# A nanobody against a Chitinophagaceae four-helix bundle protein

The nanobody covers a patch of a four-helix bundle protein from Chitinophagaceae, made up of the extended N-terminus, neighboring helix faces and part of the C-terminal tail. All structures here are modeled, so every effect on binding is a prediction rather than a measurement.

Target: MATITKFEELEIWQMAREQAKDIFWLTQNGSFTKDFELKDQINRSAGSVMDNIAEGFDRHTAKDFSHFLAISKGSNAELRSQLYRAFDRQHIDEAILTSRLSTSETIGNKTMAFIKYLYQSQFKTKPLSAKE

Starting nanobody: QVKLQQSGGGLVQPGGSLRLSCAASESVSGVLDVGWYRQAPGNQRELVATIGLLGSIVYADSVKGRFTISRDNAKNTVYLQMNNLEPGDTAVYYCNLKTFYGGSGFQNYWGQGTQVTVSS

Here is the predicted structure of the unmutated complex.
């Protein structure tokens, strides 16, 4: 039975990748194209969600992975805040706002559940990785 | 729904060996770890060995050097080779598959259990 060995196999990373892709394309349309500061911020936050999942996974310990997942959750919260700013500036409509917030909430909830799993795994025994 | 079918086990003298097998009915997405737990009467189920993320292997202190976990991914099967068995190893052994995927989030799948008895 094959276990997850690449961060690309993690559902939370796959969802974050799709969100980052969708955010990028939103910033390429209409009035959003001219809001350079918000466009840059929201793309950085969306990228940081997926990138911190990837970095945490490749650190090879539950402790480090949990740490980077917590950073990813923080970036996800920034992304949600920026989506409201994009809506208030009329760069996106309410349907797009609701859809992107729903995706962000699902990513956040699954990420928290994964953090809890990693904490629980520490109580069984310590993982024996190559450098631990 | 995936099912875990265990085989192996039985009665063995101290110092003997047994090999447990656990086959999944199908391939599974989002597998976090796969492994073996055991439960003696009146005790809680305890970890024996797991293969987790990145193929990392963890053993309970009581079985290190005597037990070896392995897998055949083509057969969707995990194994526990148990050498130099002791009476304290007597328990029902369960294979376990932990997954995180889809709407249901975390899932644990358990095999049916197999009795291992070590007695002179």
């Amino acid at each position: 039975m094959a276990t997850i060995t690449k961060f690309e196999e993690l559902e939370i990373w796959q969802m974050a990748r799709e969100q980052a892709k969708d955010i990028f394309w939103l910033t390429q349309n209409g009035s959003f194209t001219k809001d350079f500061e918000l466009k840059d911020q929201i793309n950085r936050s969306a990228g940081s969600v997926m990138d911190n999942i990837a970095e945490g996974f490749d650190r090879h310990t539950a402790k480090d992975f949990s740490h980077f997942l917590a950073i990813s959750k923080g970036s996800n919260a920034e992304l949600r805040s920026q989506l409201y700013r994009a809506f208030d500036r009329q760069h996106i409509d309410e349907a797009i706002l609701t859809s992107r917030l729903s995706t962000s909430e699902t990513i956040g909830n699954k990420t928290m559940a994964f953090i809890k799993y990693l904490y629980q795994s520490q109580f069984k025994t310590k993982p024996l990785s190559a450098k631990e | 729904q995936v099912k875990l079918q265990q085989s192996g086990g039985g009665l063995v003298q101290p110092g003997g060996s047994l090999r447990l097998s656990c086959a999944a009915s199908e391939s599974v997405s989002g597998v976090l770890d796969v492994g073996w737990y055991r439960q003696a009467p009146g005790n809680q189920r305890e970890l024996v060995a797991t293969i987790g993320l990145l193929g990392s292997i963890v053993y309970a202190d009581s079985v290190k050097g005597r037990f070896t976990i392995s897998r055949d991914n083509a057969k969707n099967t995990v194994y526990l080779q148990m050498n130099n068995l002791e009476p304290g190893d007597t328990a029902v052994y369960y294979c376990n598959l932990k997954t995180f995927y889809g709407g249901s989030g975390f899932q644990n799948y358990w095999g049916q259990g197999t009795q291992v008895t070590v007695s002179s």

Residues are numbered sequentially along each chain, not by an antibody scheme. Every mutation is in the binder, and each step starts from, and is compared with, the best design so far.

## Step 1: G102S

Gly102 in CDR3 hydrogen-bonds through its backbone to the target's Glu11 and Lys110. With serine, predicted affinity falls. No reliable pose emerges; the loop may need glycine's small size or backbone freedom.

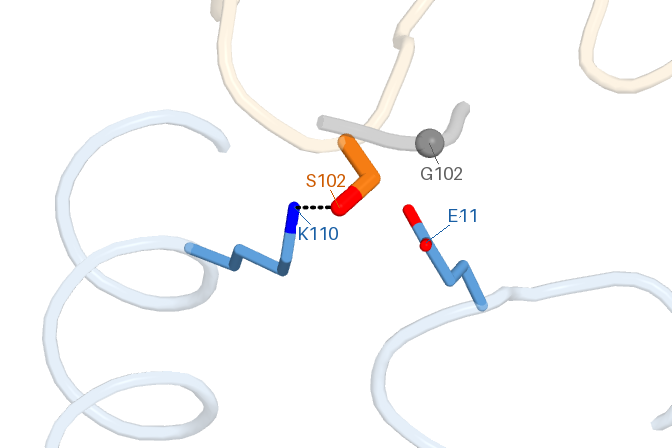
G102S beside target Glu11 and Lys110, with the old side chain gray, the new one orange and target residues blue. Dashes in these pictures mark polar contacts in a single prediction; the text counts only contacts that most of the models share.

## Step 2: V31I

Val31 in CDR1 rests on target Thr3 and shares a backbone hydrogen bond with Ile4. Predicted binding is about the same, so valine stays. Isoleucine also reaches target Met1 and Ala2, without evident benefit.

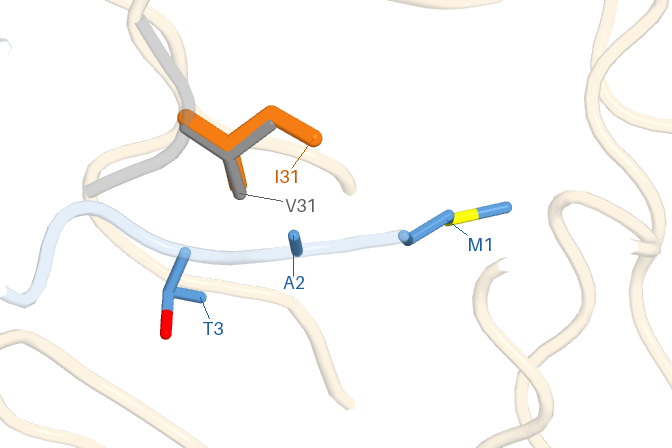
V31I with target Met1, Ala2 and Thr3.

## Step 3: K98E

Lys98 in CDR3 lies against target Tyr117, near the like-charged Lys124. The variant is predicted to bind more tightly and becomes the best design so far. Glu98 forms a salt bridge with target Lys126, probably turning repulsion from the lysine-rich tail into attraction.

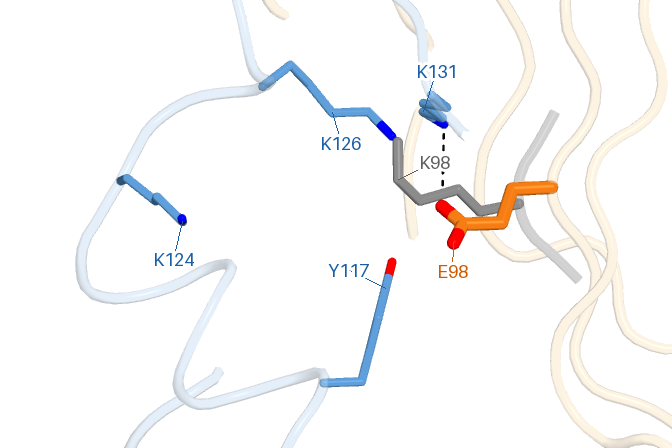
K98E with target Tyr117, Lys124, Lys126 and Lys131.

## Step 4: G30Y, E98Y and F100L

Gly30 in CDR1 grazes target Ile4, Glu98 pairs with Lys126, and Phe100 in CDR3 sits against Lys110 and Phe114. Predicted affinity falls sharply, and the model cannot place the binder reliably. Losing both the acid and the phenyl ring may matter, but the effects cannot be separated.

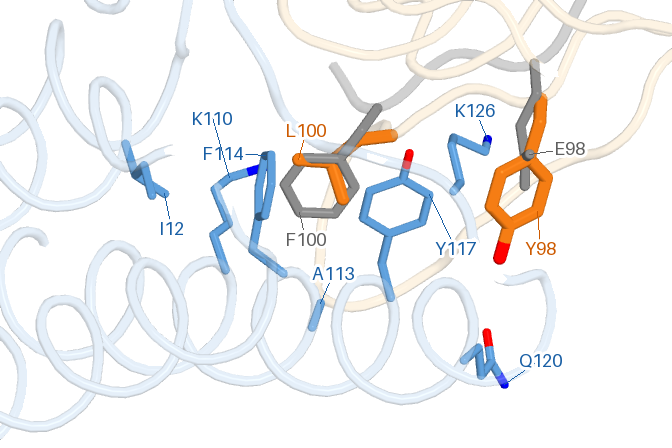
F100L and E98Y near target Lys110, Phe114, Tyr117 and Lys126.

## Step 5: L54S and N108S

Leu54 in CDR2 contacts target Phe57 and His60 and bonds backbone to backbone with Ile4; Asn108 in CDR3 brushes Glu132. Predicted affinity is essentially unchanged, and neither mutation is kept. Ser108 has no lasting contact, while Ser54 retains only the backbone bond, suggesting that leucine's packing is dispensable.

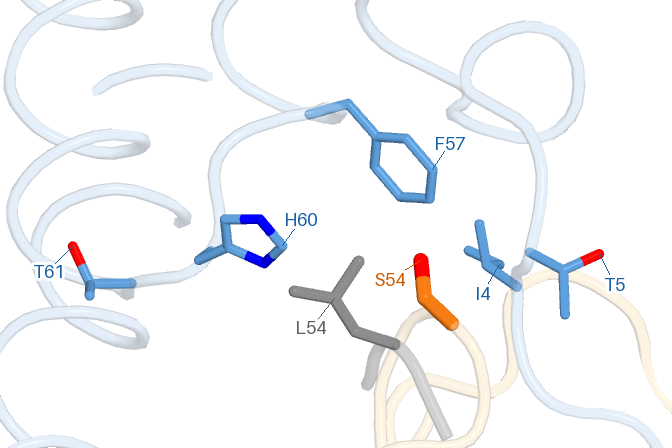
L54S with target Ile4, Thr5, Phe57 and His60.

## Step 6: N96L

Asn96, at the base of CDR3, has no consistent contact with the target. The leucine variant is a poorer predicted binder and is dropped. Leucine makes no lasting contact either, so the interface offers no explanation.

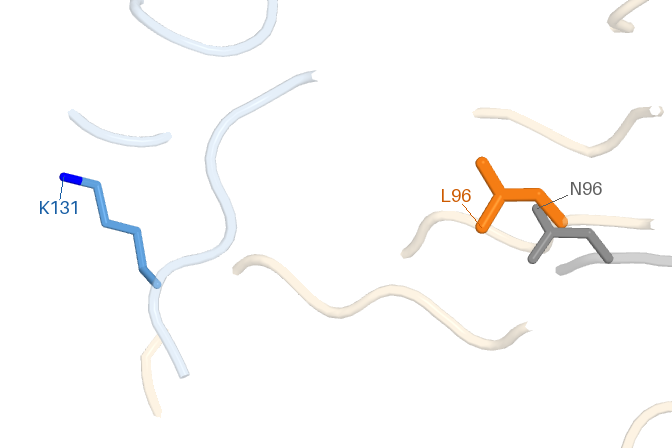
N96L with target Lys131.

## Step 7: F100Y

The binder's Phe100 rests against target Lys110 and Phe114. Tyrosine is predicted to weaken binding greatly, and no dependable pose remains. Its hydroxyl may be too bulky or too polar for a snug, largely nonpolar site.

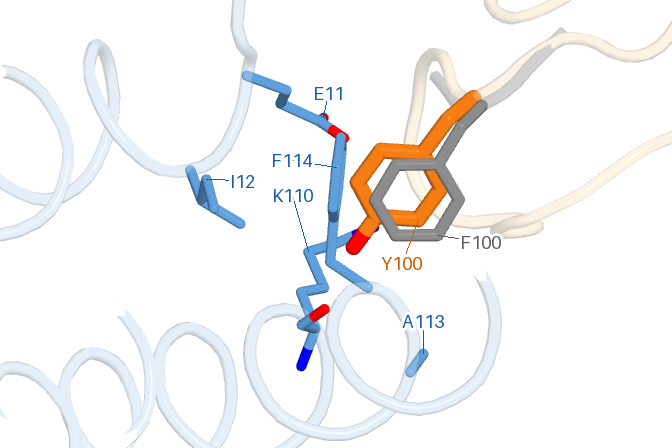
F100Y among target Ile12, Lys110, Ala113 and Phe114.

## Step 8: G30N, F100W and G102D

Gly30 skims target Ile4, Phe100 contacts Lys110 and Phe114, and the Gly102 backbone bonds to Glu11 and Lys110. This combination is predicted to bind far worse, with an uncertain pose. Tryptophan could crowd the site and aspartate could repel target Glu11, though neither is tested alone.

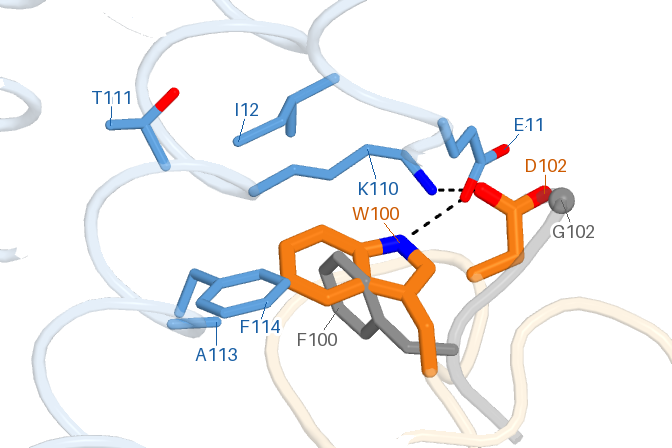
F100W and G102D near target Glu11, Ile12, Lys110 and Phe114.

## Step 9: L97K and N108E

Leu97 in CDR3 packs against target Met1, and Asn108 lightly touches Glu132. Predicted affinity falls steeply, leaving no trustworthy pose. A charge beside the nonpolar methionine could be costly, as could one glutamate near another.

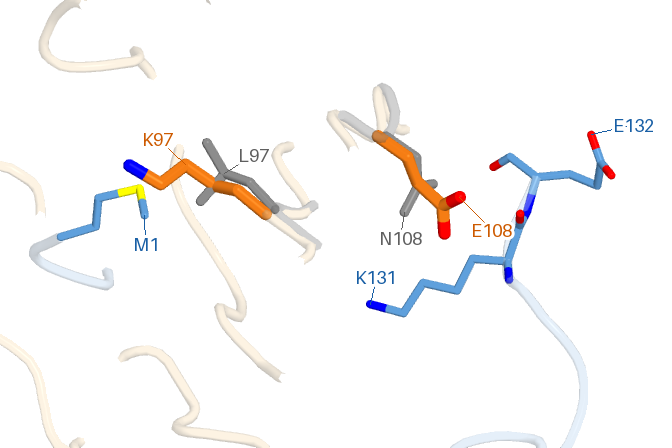
N108E and L97K, laid onto the earlier design's pose, with target Met1, Lys131 and Glu132.

## Step 10: F106Y

Phe106 in CDR3 covers target Ala113 and Tyr117. The variant is predicted to bind more weakly and is set aside. Tyr106 keeps the Tyr117 contact but loses Ala113, perhaps because a hydroxyl suits that nonpolar spot poorly.

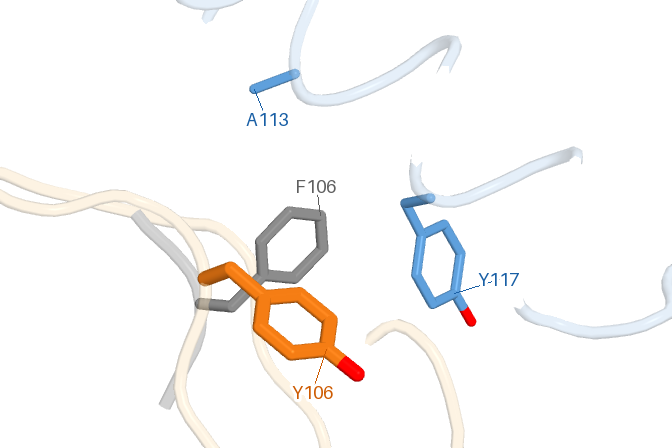
F106Y with target Ala113 and Tyr117.

## Step 11: G52L and L54K

In CDR2, the Gly52 backbone bonds to target Thr3, while Leu54 bonds to Ile4 and contacts Phe57 and His60. Predicted affinity rises, and both mutations are carried forward. Both backbone bonds survive, although binder Leu4 loses target Met1. Lys54 still lies against Phe57 and adds hydrogen bonds to the target backbone at Phe57 and Arg59. Lysine's long stem and charged tip plausibly suit this helix end, but Leu52 may also contribute.

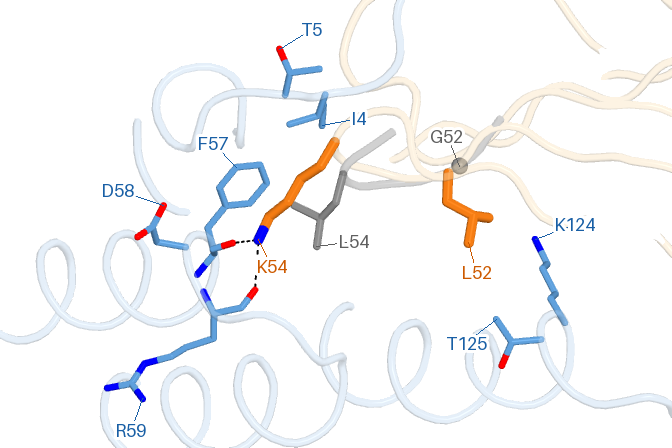
L54K and G52L with target Ile4, Phe57, Arg59 and Lys124.

## Step 12: V31I and F106L

Val31 still holds target Thr3 and Ile4, and Phe106 covers Ala113 and Tyr117. The pair gives a better predicted binder, now the best design so far. Ile31 reaches target Met1 and Ala2, and Leu106 preserves phenylalanine's contacts. Binder Phe100 gains target Ile12, while Met1 gains binder Asn73 and loses Val34, Val78 and Leu97. V31I was neutral earlier, which hints at a role for Leu106, but the background has changed.

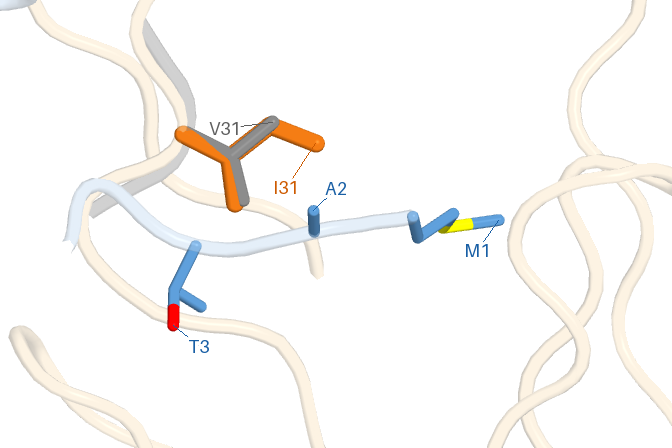
V31I with target Met1, Ala2 and Thr3.

## Step 13: G102S

In this background, the Gly102 backbone bonds to target Glu11. Serine gives a much poorer predicted binder. Ser102 only grazes Glu11 and Lys110, and binder Asp33 switches its salt bridge from target Lys124 to Lys126. A side chain here seems to disrupt the loop's close approach to Glu11.

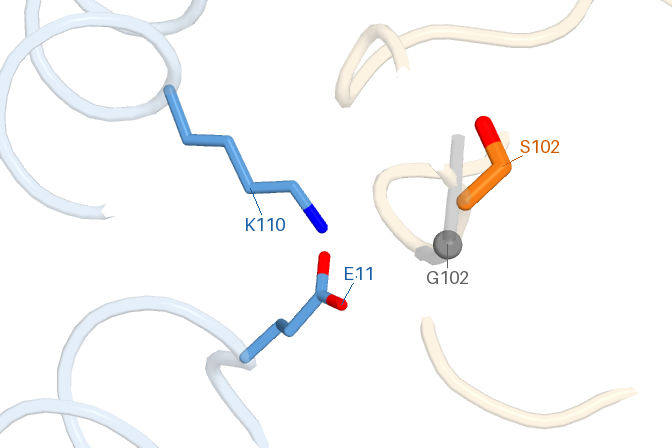
G102S with target Glu11 and Lys110.

## Step 14: G55D

Gly55 in CDR2 just reaches target Thr3 and Thr5. Predicted binding holds roughly level, and glycine stays. Asp55 hydrogen-bonds to Thr3, a gain that the cost of shedding water may cancel.

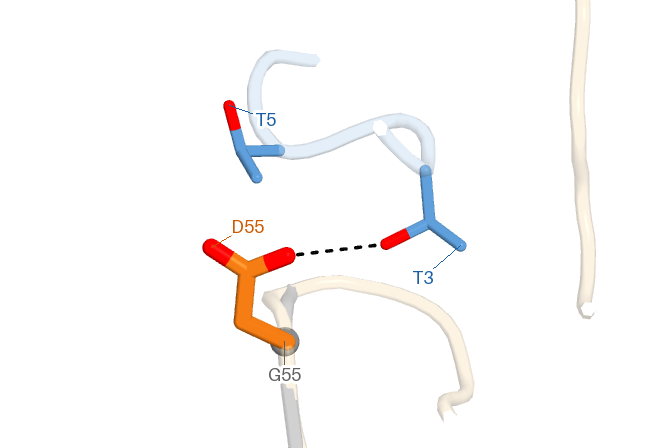
G55D with target Thr3 and Thr5.

## Step 15: G102Y and L106I

Gly102 bonds to target Glu11, and Leu106 rests on Ala113 and Tyr117. The variant is predicted to bind far more weakly. Tyr102 loses the hydrogen bond, and Ile106 loses Ala113. The serine results make glycine's removal a likely cause, though isoleucine's different branching may add to it.

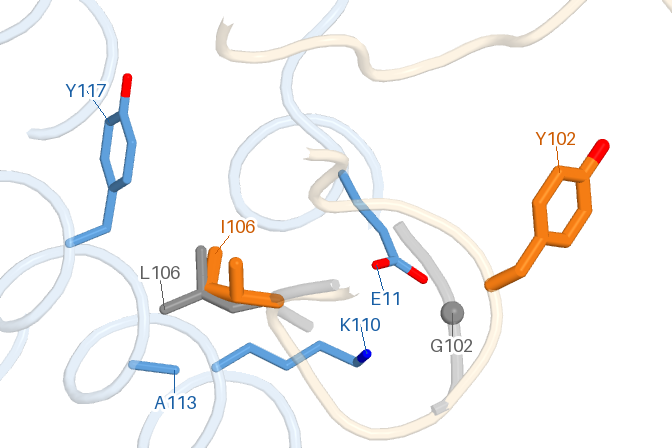
L106I and G102Y with target Glu11, Lys110, Ala113 and Tyr117.

## Step 16: D33S, I51T and V58I

Asp33 in CDR1 hydrogen-bonds to target Tyr117 and forms a salt bridge with Lys124. In CDR2, Ile51 grazes target Thr3 and Val58 contacts Thr125. Together the mutations are predicted to strengthen binding, and all are kept.

Thr51 packs against Thr3, while Ser33 and Ile58 touch the target only lightly. In the framework, Gln44 and Arg45 gain target Pro127 and Leu128, and Arg71 trades its bond to Met1 for contact with Ala2. A better-seated tail may outweigh the lost bonds, but no single mutation can be credited.

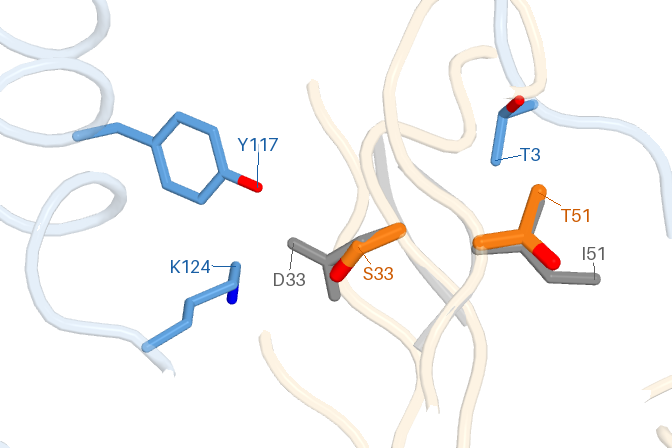
D33S and I51T with target Thr3, Tyr117 and Lys124.

## Step 17: K54L and Y101G

Lys54 bonds to the target backbone at Ile4, Phe57 and Arg59, and Tyr101 in CDR3 leans on Glu11. Predicted affinity falls a long way, so both are retained. Leu54 contacts target Thr5 and Phe57 but keeps only the Ile4 bond, and Gly101 scarcely reaches Glu11. Binder Tyr37 and Trp110 also lose target Leu128. Either mutation could be responsible.

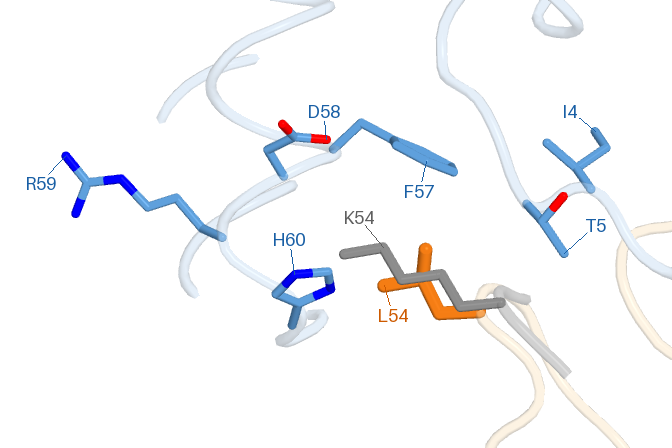
K54L with target Ile4, Thr5, Phe57 and Arg59.

## The final design

The best design overall comes from step 16 and carries V31I, D33S, I51T, G52L, L54K, V58I, K98E and F106L. It is predicted to bind far better than the starting nanobody, with a confidently modeled interface.

Final nanobody: QVKLQQSGGGLVQPGGSLRLSCAASESVSGILSVGWYRQAPGNQRELVATTLLKGSIIYADSVKGRFTISRDNAKNTVYLQMNNLEPGDTAVYYCNLETFYGGSGLQNYWGQGTQVTVSS

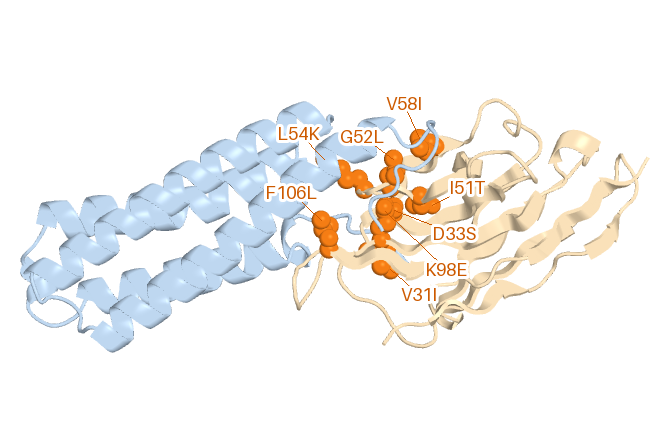
The final complex, with the target pale blue, the binder pale orange and side chains that differ from the start as orange spheres.

## What this target wants from a binder

At the target's N-terminus, the predictions favor nonpolar packing around Met1 and backbone hydrogen bonds from binder positions 31, 52 and 54. Lysine at 54 also reaches the target backbone at Phe57 and Arg59, though its benefit is never isolated.

On the helices, they favor phenylalanine at binder position 100 against target Ile12, Lys110 and Phe114, with Tyr101 and Gly102 meeting target Glu11. Binder Leu32 and Leu106 supply nonpolar cover for target Phe114, Ala113 and Tyr117.

Along the tail, they favor an acid at binder position 98, which finally pairs with target Lys124 and hydrogen-bonds to Tyr117, along with framework packing against target Pro127 and Leu128.

They argue against replacing binder Gly102, adding a hydroxyl to the ring at 100 or 106, and placing lysine at 98 or leucine at 96. Extra contacts alone do not guarantee better predicted binding.